Biochemist: The target is fibroblast growth factor 2: MAAGSITTLPALPEDGGSSAFPPGHFKDPKRLYCKNGGFFLRIHPDGRVDGVREKSDPHIKLQLQAEERGVVSIKGVCANRYLAMKEDGRLLASKCVTDECFFFERLESNNYNTYRSRKYSSWYVALKRTGQYKLGPKTGPGQKAILFLPMSAKS

The starting minibinder is: QIEEIEEEIEELRYMLIELEGYLEKAKKNGSSKEYYEELLEIYQDFKAQYERAKRRLEKLKEEEAEAQQ

A model of the two together, with the target as the first chain:
Amino acid sequence: MAAGSITTLPALPEDGGSSAFPPGHFKDPKRLYCKNGGFFLRIHPDGRVDGVREKSDPHIKLQLQAEERGVVSIKGVCANRYLAMKEDGRLLASKCVTDECFFFERLESNNYNTYRSRKYSSWYVALKRTGQYKLGPKTGPGQKAILFLPMSAKS
Amino acid sequence: QIEEIEEEIEELRYMLIELEGYLEKAKKNGSSKEYYEELLEIYQDFKAQYERAKRRLEKLKEEEAEAQQ
């Protein structure tokens, strides 16, 4: 392929369609609000992953970056680590991007987003009602635990 | 601290605006009653937090003014 084929154009900014919201750029951090218990997904500086209800926690600021259409990586802005789904279903966050760091982002028919591991494609990012993450093998469609509402995060 | 509460209020205002957008979109698209009501519950929770933060800020500003003799 010519050089132009390896230089994919940057993903176009998402058009939010509302002037009342911040621009829909992937550069803006997000908070992922889980329907199951109202926890925000949190990536700790040491790589642990859990949920917290406190909206001001700095570790719930996440950068969702499109790797291709419908596939994102999820980086903790403060931790500077990428969410990864491991082969045993653990969630942790890694300093290095690997093939375990990519998730299908889908708007489900119930209007919530899900984040399904691309590598382990039966397993979802999920939070239990305790605020702990749920092991991949125990996740599945129809669970409240896998349902997230993305919210913009400021600084 | 006053600055911390001011930041919290601004964060909440931002979140409320975004949630209002979700509510408007849900209504426009004819989304299920269940989804709309869930969004409304989330909105009302953060709105209550917003109103509480505003009252706390007002109280702290009053206390600061009184402390200045």

Structural biologist: All structures and binding changes here are computational predictions, not observations.

Biochemist: What does Ile17Tyr/Glu38Arg do to the binder?

Structural biologist: Ile17, in helix 1, has no lasting target contact; Glu38, in helix 2, salt-bridges target Lys35 and hydrogen-bonds to target Tyr112. The pair is computed to be strongly unfavorable, with no reliable binding pose. Arginine may repel that lysine, though either substitution could be responsible.

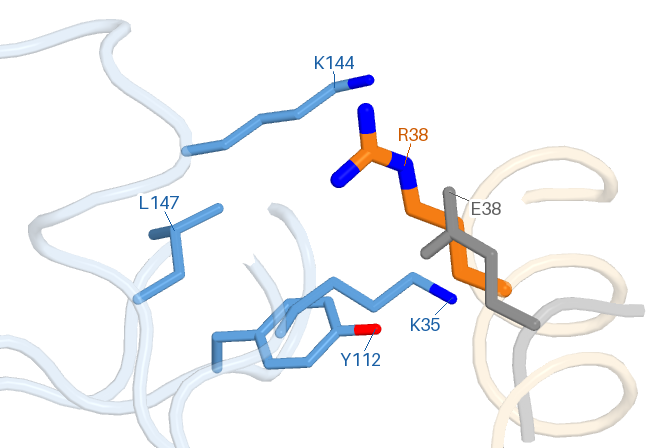
Glu38Arg, old side chain gray and new orange, with target Lys35, Tyr112, Lys144 and Leu147 in blue. Each close-up shows one of several predicted models, with close polar atoms joined by dashes; the description keeps to bonds found in a majority of the models.

Biochemist: And Tyr22Gln?

Structural biologist: Tyr22, in helix 1, rests against target Leu149 and hydrogen-bonds to the target backbone at Pro150. Glutamine is computed to be highly unfavorable, leaving no convincing complex. It probably lacks the ring's reach and packing surface.

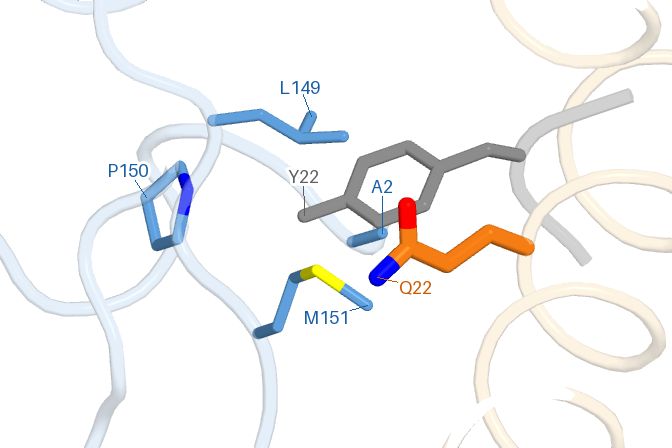
Tyr22Gln with target Leu149, Pro150 and Met151.

Biochemist: What about Tyr14Arg/Glu18Pro?

Structural biologist: Both helix 1 residues touch target Ser152; Glu18 also hydrogen-bonds to its side chain and backbone and meets target Met151. This design is computed to be very unfavorable, and its placement is uncertain. Proline may disrupt the helix, but its effect isn't isolated.

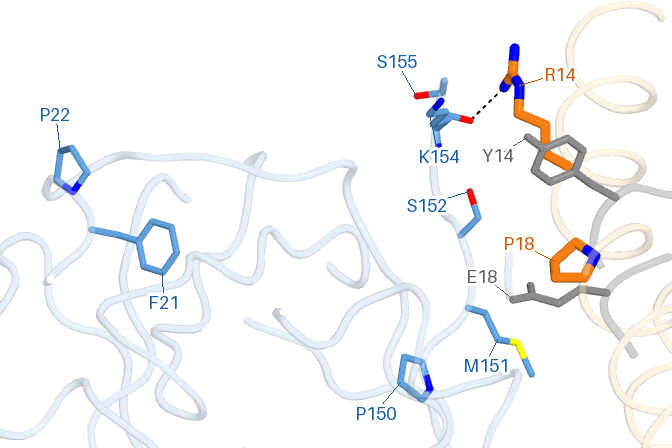
Tyr14Arg/Glu18Pro with target Met151, Ser152 and their neighbors.

Biochemist: How does Glu11Val fare?

Structural biologist: Glu11, in helix 1, forms a salt bridge with target Arg31. The substitution is computed to be favorable, so this design replaces the start as our reference. Valine packs against target Arg31 and Lys55, probably along their nonpolar stems. That apparently outweighs losing the bridge, along with binder Glu8's bridge to Lys55 and binder Glu18's bond to the target Ser152 side chain.

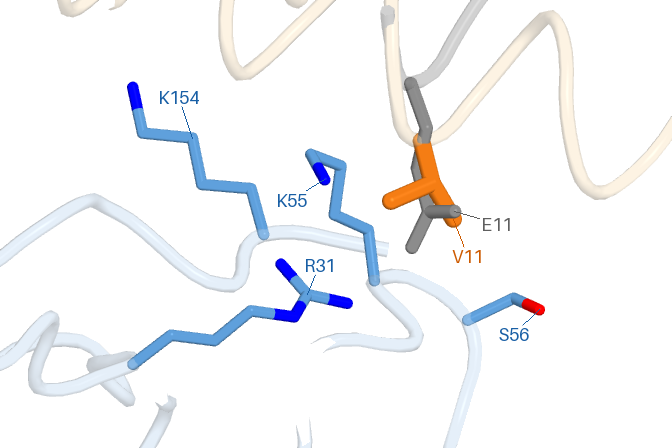
Glu11Val with target Arg31, Lys55, Ser56 and Lys154.

Biochemist: And adding Lys25Arg?

Structural biologist: Lys25, in helix 1, makes no persistent target contact. Arginine is computed to be favorable and joins the reference. It makes none either, so the contacts don't explain the gain.

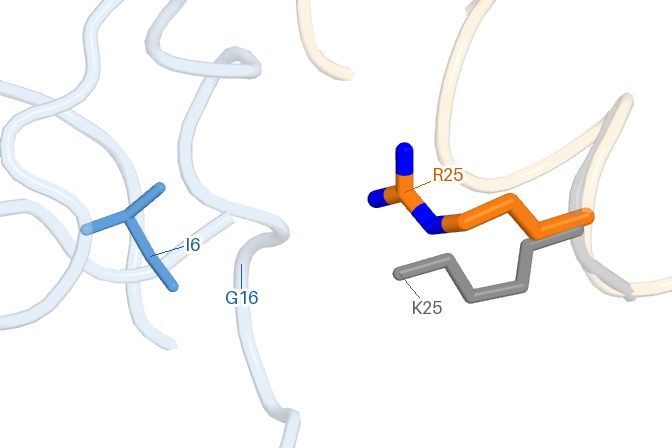
Lys25Arg with target Ile6 and Gly16.

Biochemist: What happens with Glu8Gln/Phe46Trp?

Structural biologist: Glu8, in helix 1, now sits near the similarly charged target Glu54. Phe46, in helix 2, nestles against target Tyr33, Phe40, Lys55 and Met151. Together the substitutions are computed to be favorable, and both are kept. Gln8 grazes Glu54 and Trp46 retains phenylalanine's partners, while binder Gln49 stops packing against Lys55. Reduced repulsion, a broader ring, or both could help.

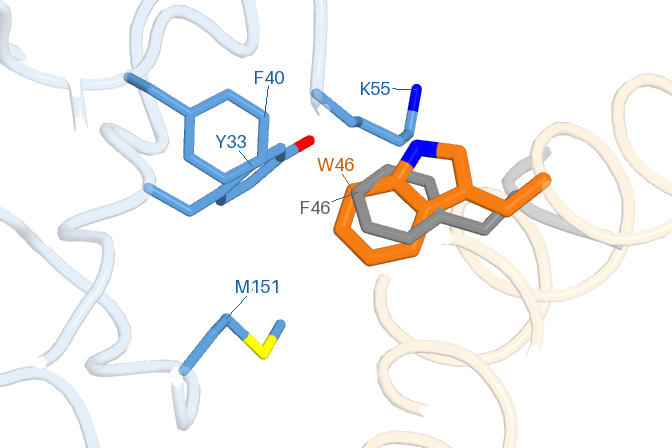
Phe46Trp with target Tyr33, Phe40, Lys55 and Met151.

Biochemist: What about Leu12Gln/Leu19Ala?

Structural biologist: These helix 1 leucines lean on target Lys55 and Met151, respectively. The design is computed to be favorable and becomes the reference. Gln12 only brushes Lys55, and Ala19 has no regular target partner, so the contacts offer no clear explanation.

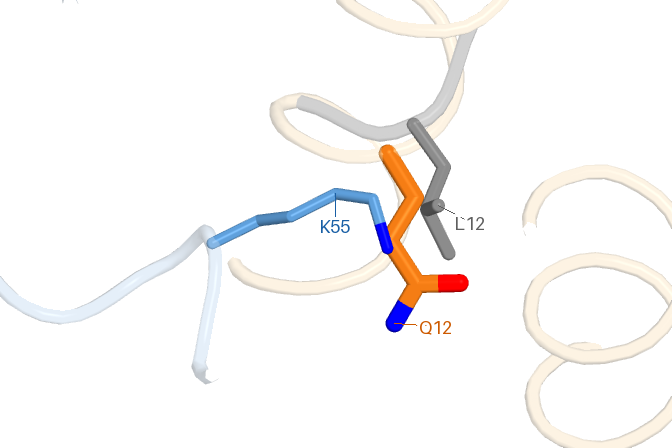
Leu12Gln with target Lys55.

Biochemist: How does Tyr22Lys compare?

Structural biologist: In the reference, Tyr22 lies against target Leu149 and Met151 and bonds to the Pro150 backbone. Lysine is computed to be strongly unfavorable, yielding no dependable pose. A flexible, charged chain probably suits this nonpolar patch poorly.

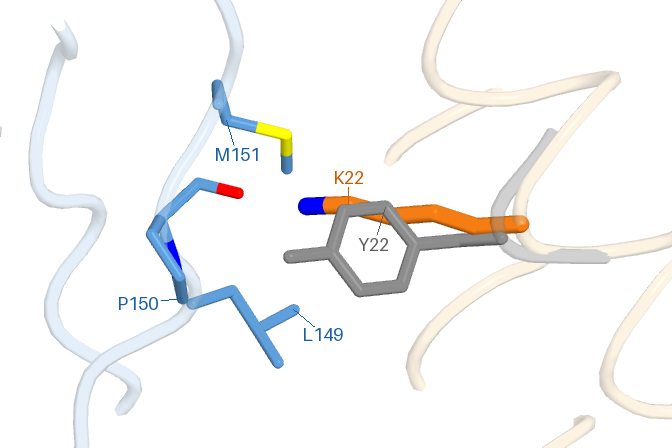
Tyr22Lys overlaid on the reference pose, with target Leu149, Pro150 and Met151.

Biochemist: And Glu24Ala?

Structural biologist: Glu24, in helix 1, has no stable target contact. The change is computed to be neutral and isn't kept. Alanine also lacks a partner, which probably explains the indifference.

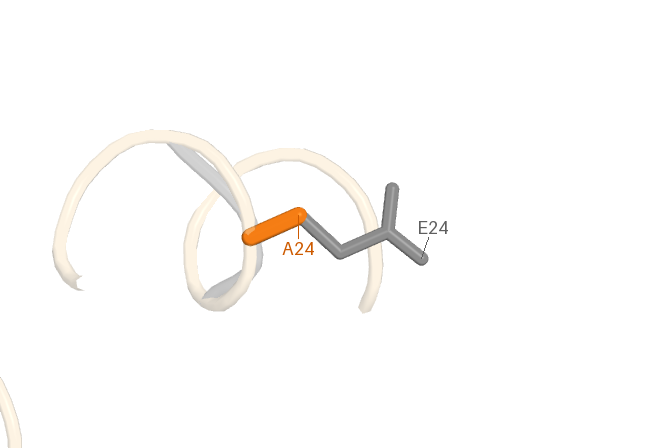
Glu24Ala, with the earlier binder overlaid on the new pose and no target residue nearby.

Biochemist: What does Glu20Gln/Ser31Leu do?

Structural biologist: Glu20, in helix 1, doesn't consistently reach the target, while Ser31, in a loop, skims target Asn111. Computed to be neutral, the pair leaves the reference unchanged. Gln20 stays unengaged and Leu31 still only skims Asn111, suggesting its extra bulk finds little to cover.

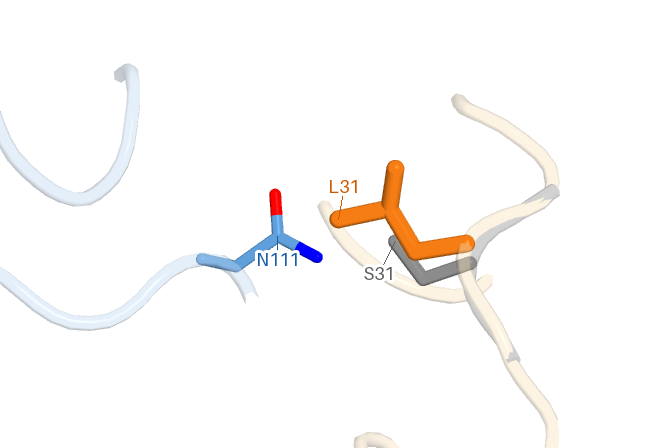
Ser31Leu with target Asn111.

Biochemist: And Glu20Gln/Glu24Ala together?

Structural biologist: Neither glutamate holds a target contact. Binding is computed to be essentially unchanged, and the reference stands. Neither replacement engages the target, although binder Tyr14 gains a hydrogen bond to target Ser152. These charges seem dispensable.

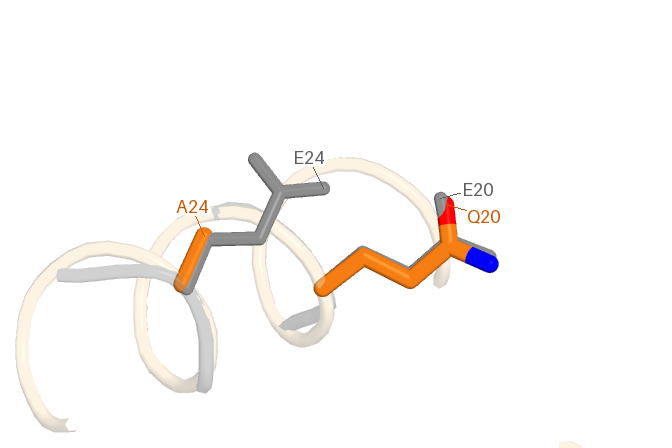
Glu20Gln/Glu24Ala, with no target residue close enough to draw.

Biochemist: How about Glu18Leu/Glu38Lys?

Structural biologist: Glu18 touches target Met151 and Ser152, bonding to the latter's backbone; Glu38 pairs with target Lys35 and Tyr112. Replacing both is computed to be highly unfavorable, and no trustworthy pose emerges. Leucine's side chain cannot hydrogen-bond, and lysine reverses the charge facing Lys35; either could matter.

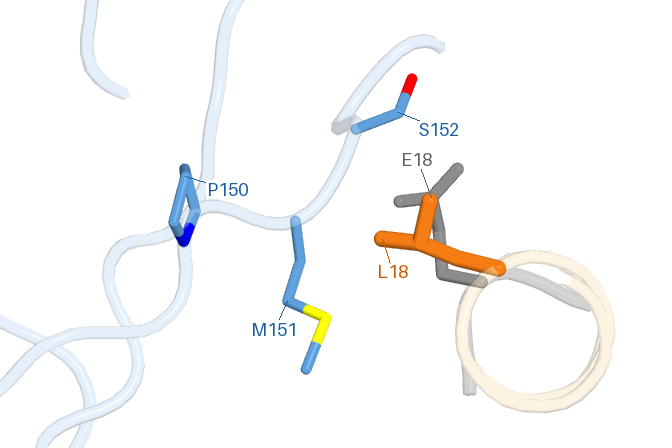
Glu18Leu overlaid on the reference pose, with target Pro150, Met151 and Ser152.

Biochemist: What does Tyr22Ile give?

Structural biologist: Tyr22 covers target Leu149 and Met151 while bonding to the Pro150 backbone. Isoleucine is computed to be very unfavorable, with no well-defined complex. Alongside glutamine and lysine, this suggests that neither polarity nor hydrophobicity alone replaces a hydroxyl-tipped ring.

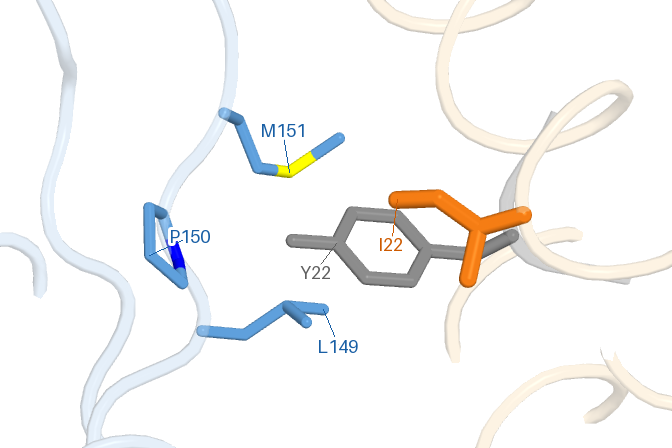
Tyr22Ile with target Leu149, Pro150 and Met151.

Biochemist: And Trp46Ile?

Structural biologist: Trp46 spans target Tyr33, Phe40, Lys55 and Met151. The substitution is computed to be strongly unfavorable. Isoleucine reaches only Lys55, probably leaving the aromatic patch uncovered. Binder Val11 loses Lys55, and binder Tyr22 loses Met151. Binder Asp45 gains a salt bridge to Lys55 and binder Gln49 trades its hydrogen bond there for packing, apparently without compensating.

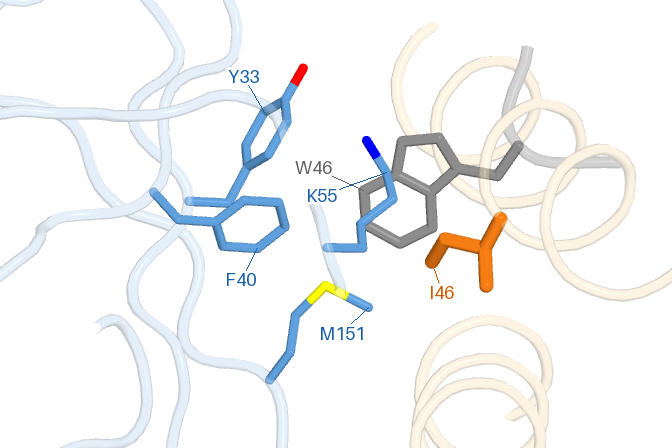
Trp46Ile with target Tyr33, Phe40, Lys55 and Met151.

Biochemist: What about Glu38Ile?

Structural biologist: Glu38 supplies the salt bridge to target Lys35 and the hydrogen bond to target Tyr112. On its own, this substitution is computed to be highly unfavorable, and the binder cannot be placed reliably. Isoleucine can form neither interaction, so losing the carboxylate seems costly even without charge reversal.

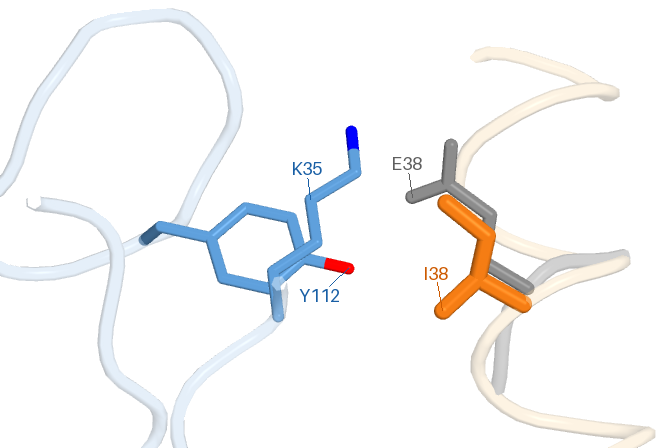
Glu38Ile overlaid on the reference pose, with target Lys35 and Tyr112.

Biochemist: How does Tyr35Ile/Glu38Tyr fare?

Structural biologist: Binder Tyr35, in helix 2, lies against target Asn111 and Tyr112, while Glu38 engages target Lys35 and Tyr112. The combination is computed to be very unfavorable, without a credible pose. That fits the other designs lacking Glu38, though removing the ring at position 35 may contribute.

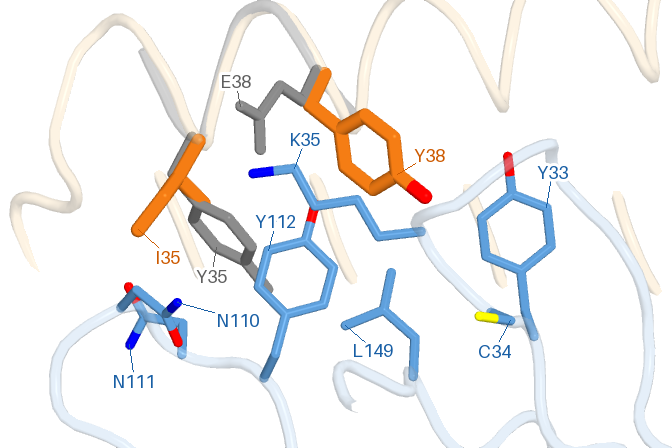
Tyr35Ile/Glu38Tyr overlaid on the reference pose, with target residues including Lys35, Asn111 and Tyr112.

Biochemist: And Tyr14His/Tyr35His?

Structural biologist: In the reference, Tyr14 touches target Ser155, and Tyr35 touches target Asn111 and Tyr112. The histidines are computed to be unfavorable and aren't adopted. His14 hydrogen-bonds to the target Ser152 backbone, and His35 keeps tyrosine's partners. Smaller rings may pack less well, but the two effects can't be separated.

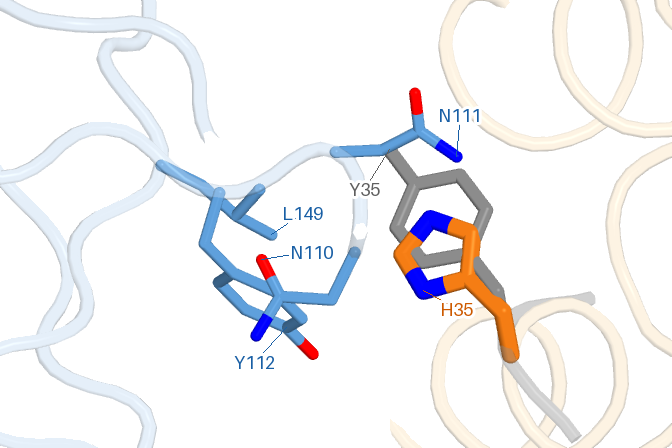
Tyr35His with target Asn110, Asn111, Tyr112 and Leu149.

Biochemist: Which design is best overall?

Structural biologist: Glu8Gln/Glu11Val/Leu12Gln/Leu19Ala/Lys25Arg/Phe46Trp is computed to be strongly favorable relative to the start, with a confidently predicted interface. Its sequence is: QIEEIEEQIEVQRYMLIEAEGYLERAKKNGSSKEYYEELLEIYQDWKAQYERAKRRLEKLKEEEAEAQQ

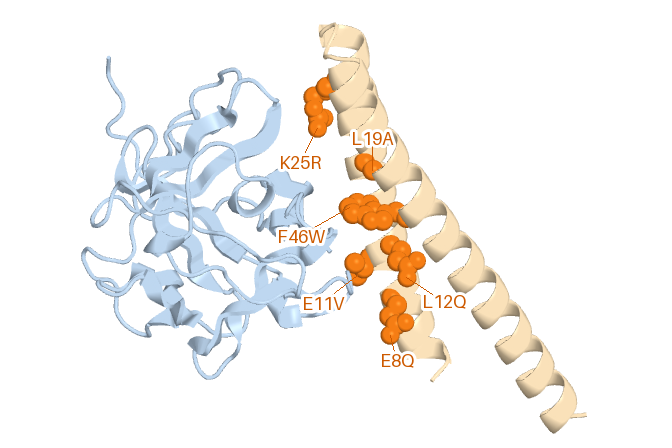
The final complex, target pale blue and binder pale orange, with side chains that differ from the start as orange spheres.

Biochemist: What does this target want from a binder?

Structural biologist: The predictions favor three anchors: tyrosine at binder position 22 against target Leu149, Pro150 and Met151; glutamate at 38 facing target Lys35 and Tyr112; and a large aromatic at 46 over target Tyr33, Phe40, Lys55 and Met151. They also prefer valine to glutamate at 11, beside target Lys55, and, for unclear reasons, arginine at 25.

Keeping binder Tyr14, Glu18 and Tyr35 looks favorable, as does adopting Gln8, Gln12 and Ala19, though that evidence comes only from paired substitutions. Binder Met15, Ile42 and Gln49 also line the modelled interface but are never varied. The predictions argue against removing the rings at 22 or 46, losing the acid at 38 and, more tentatively, putting proline in helix 1.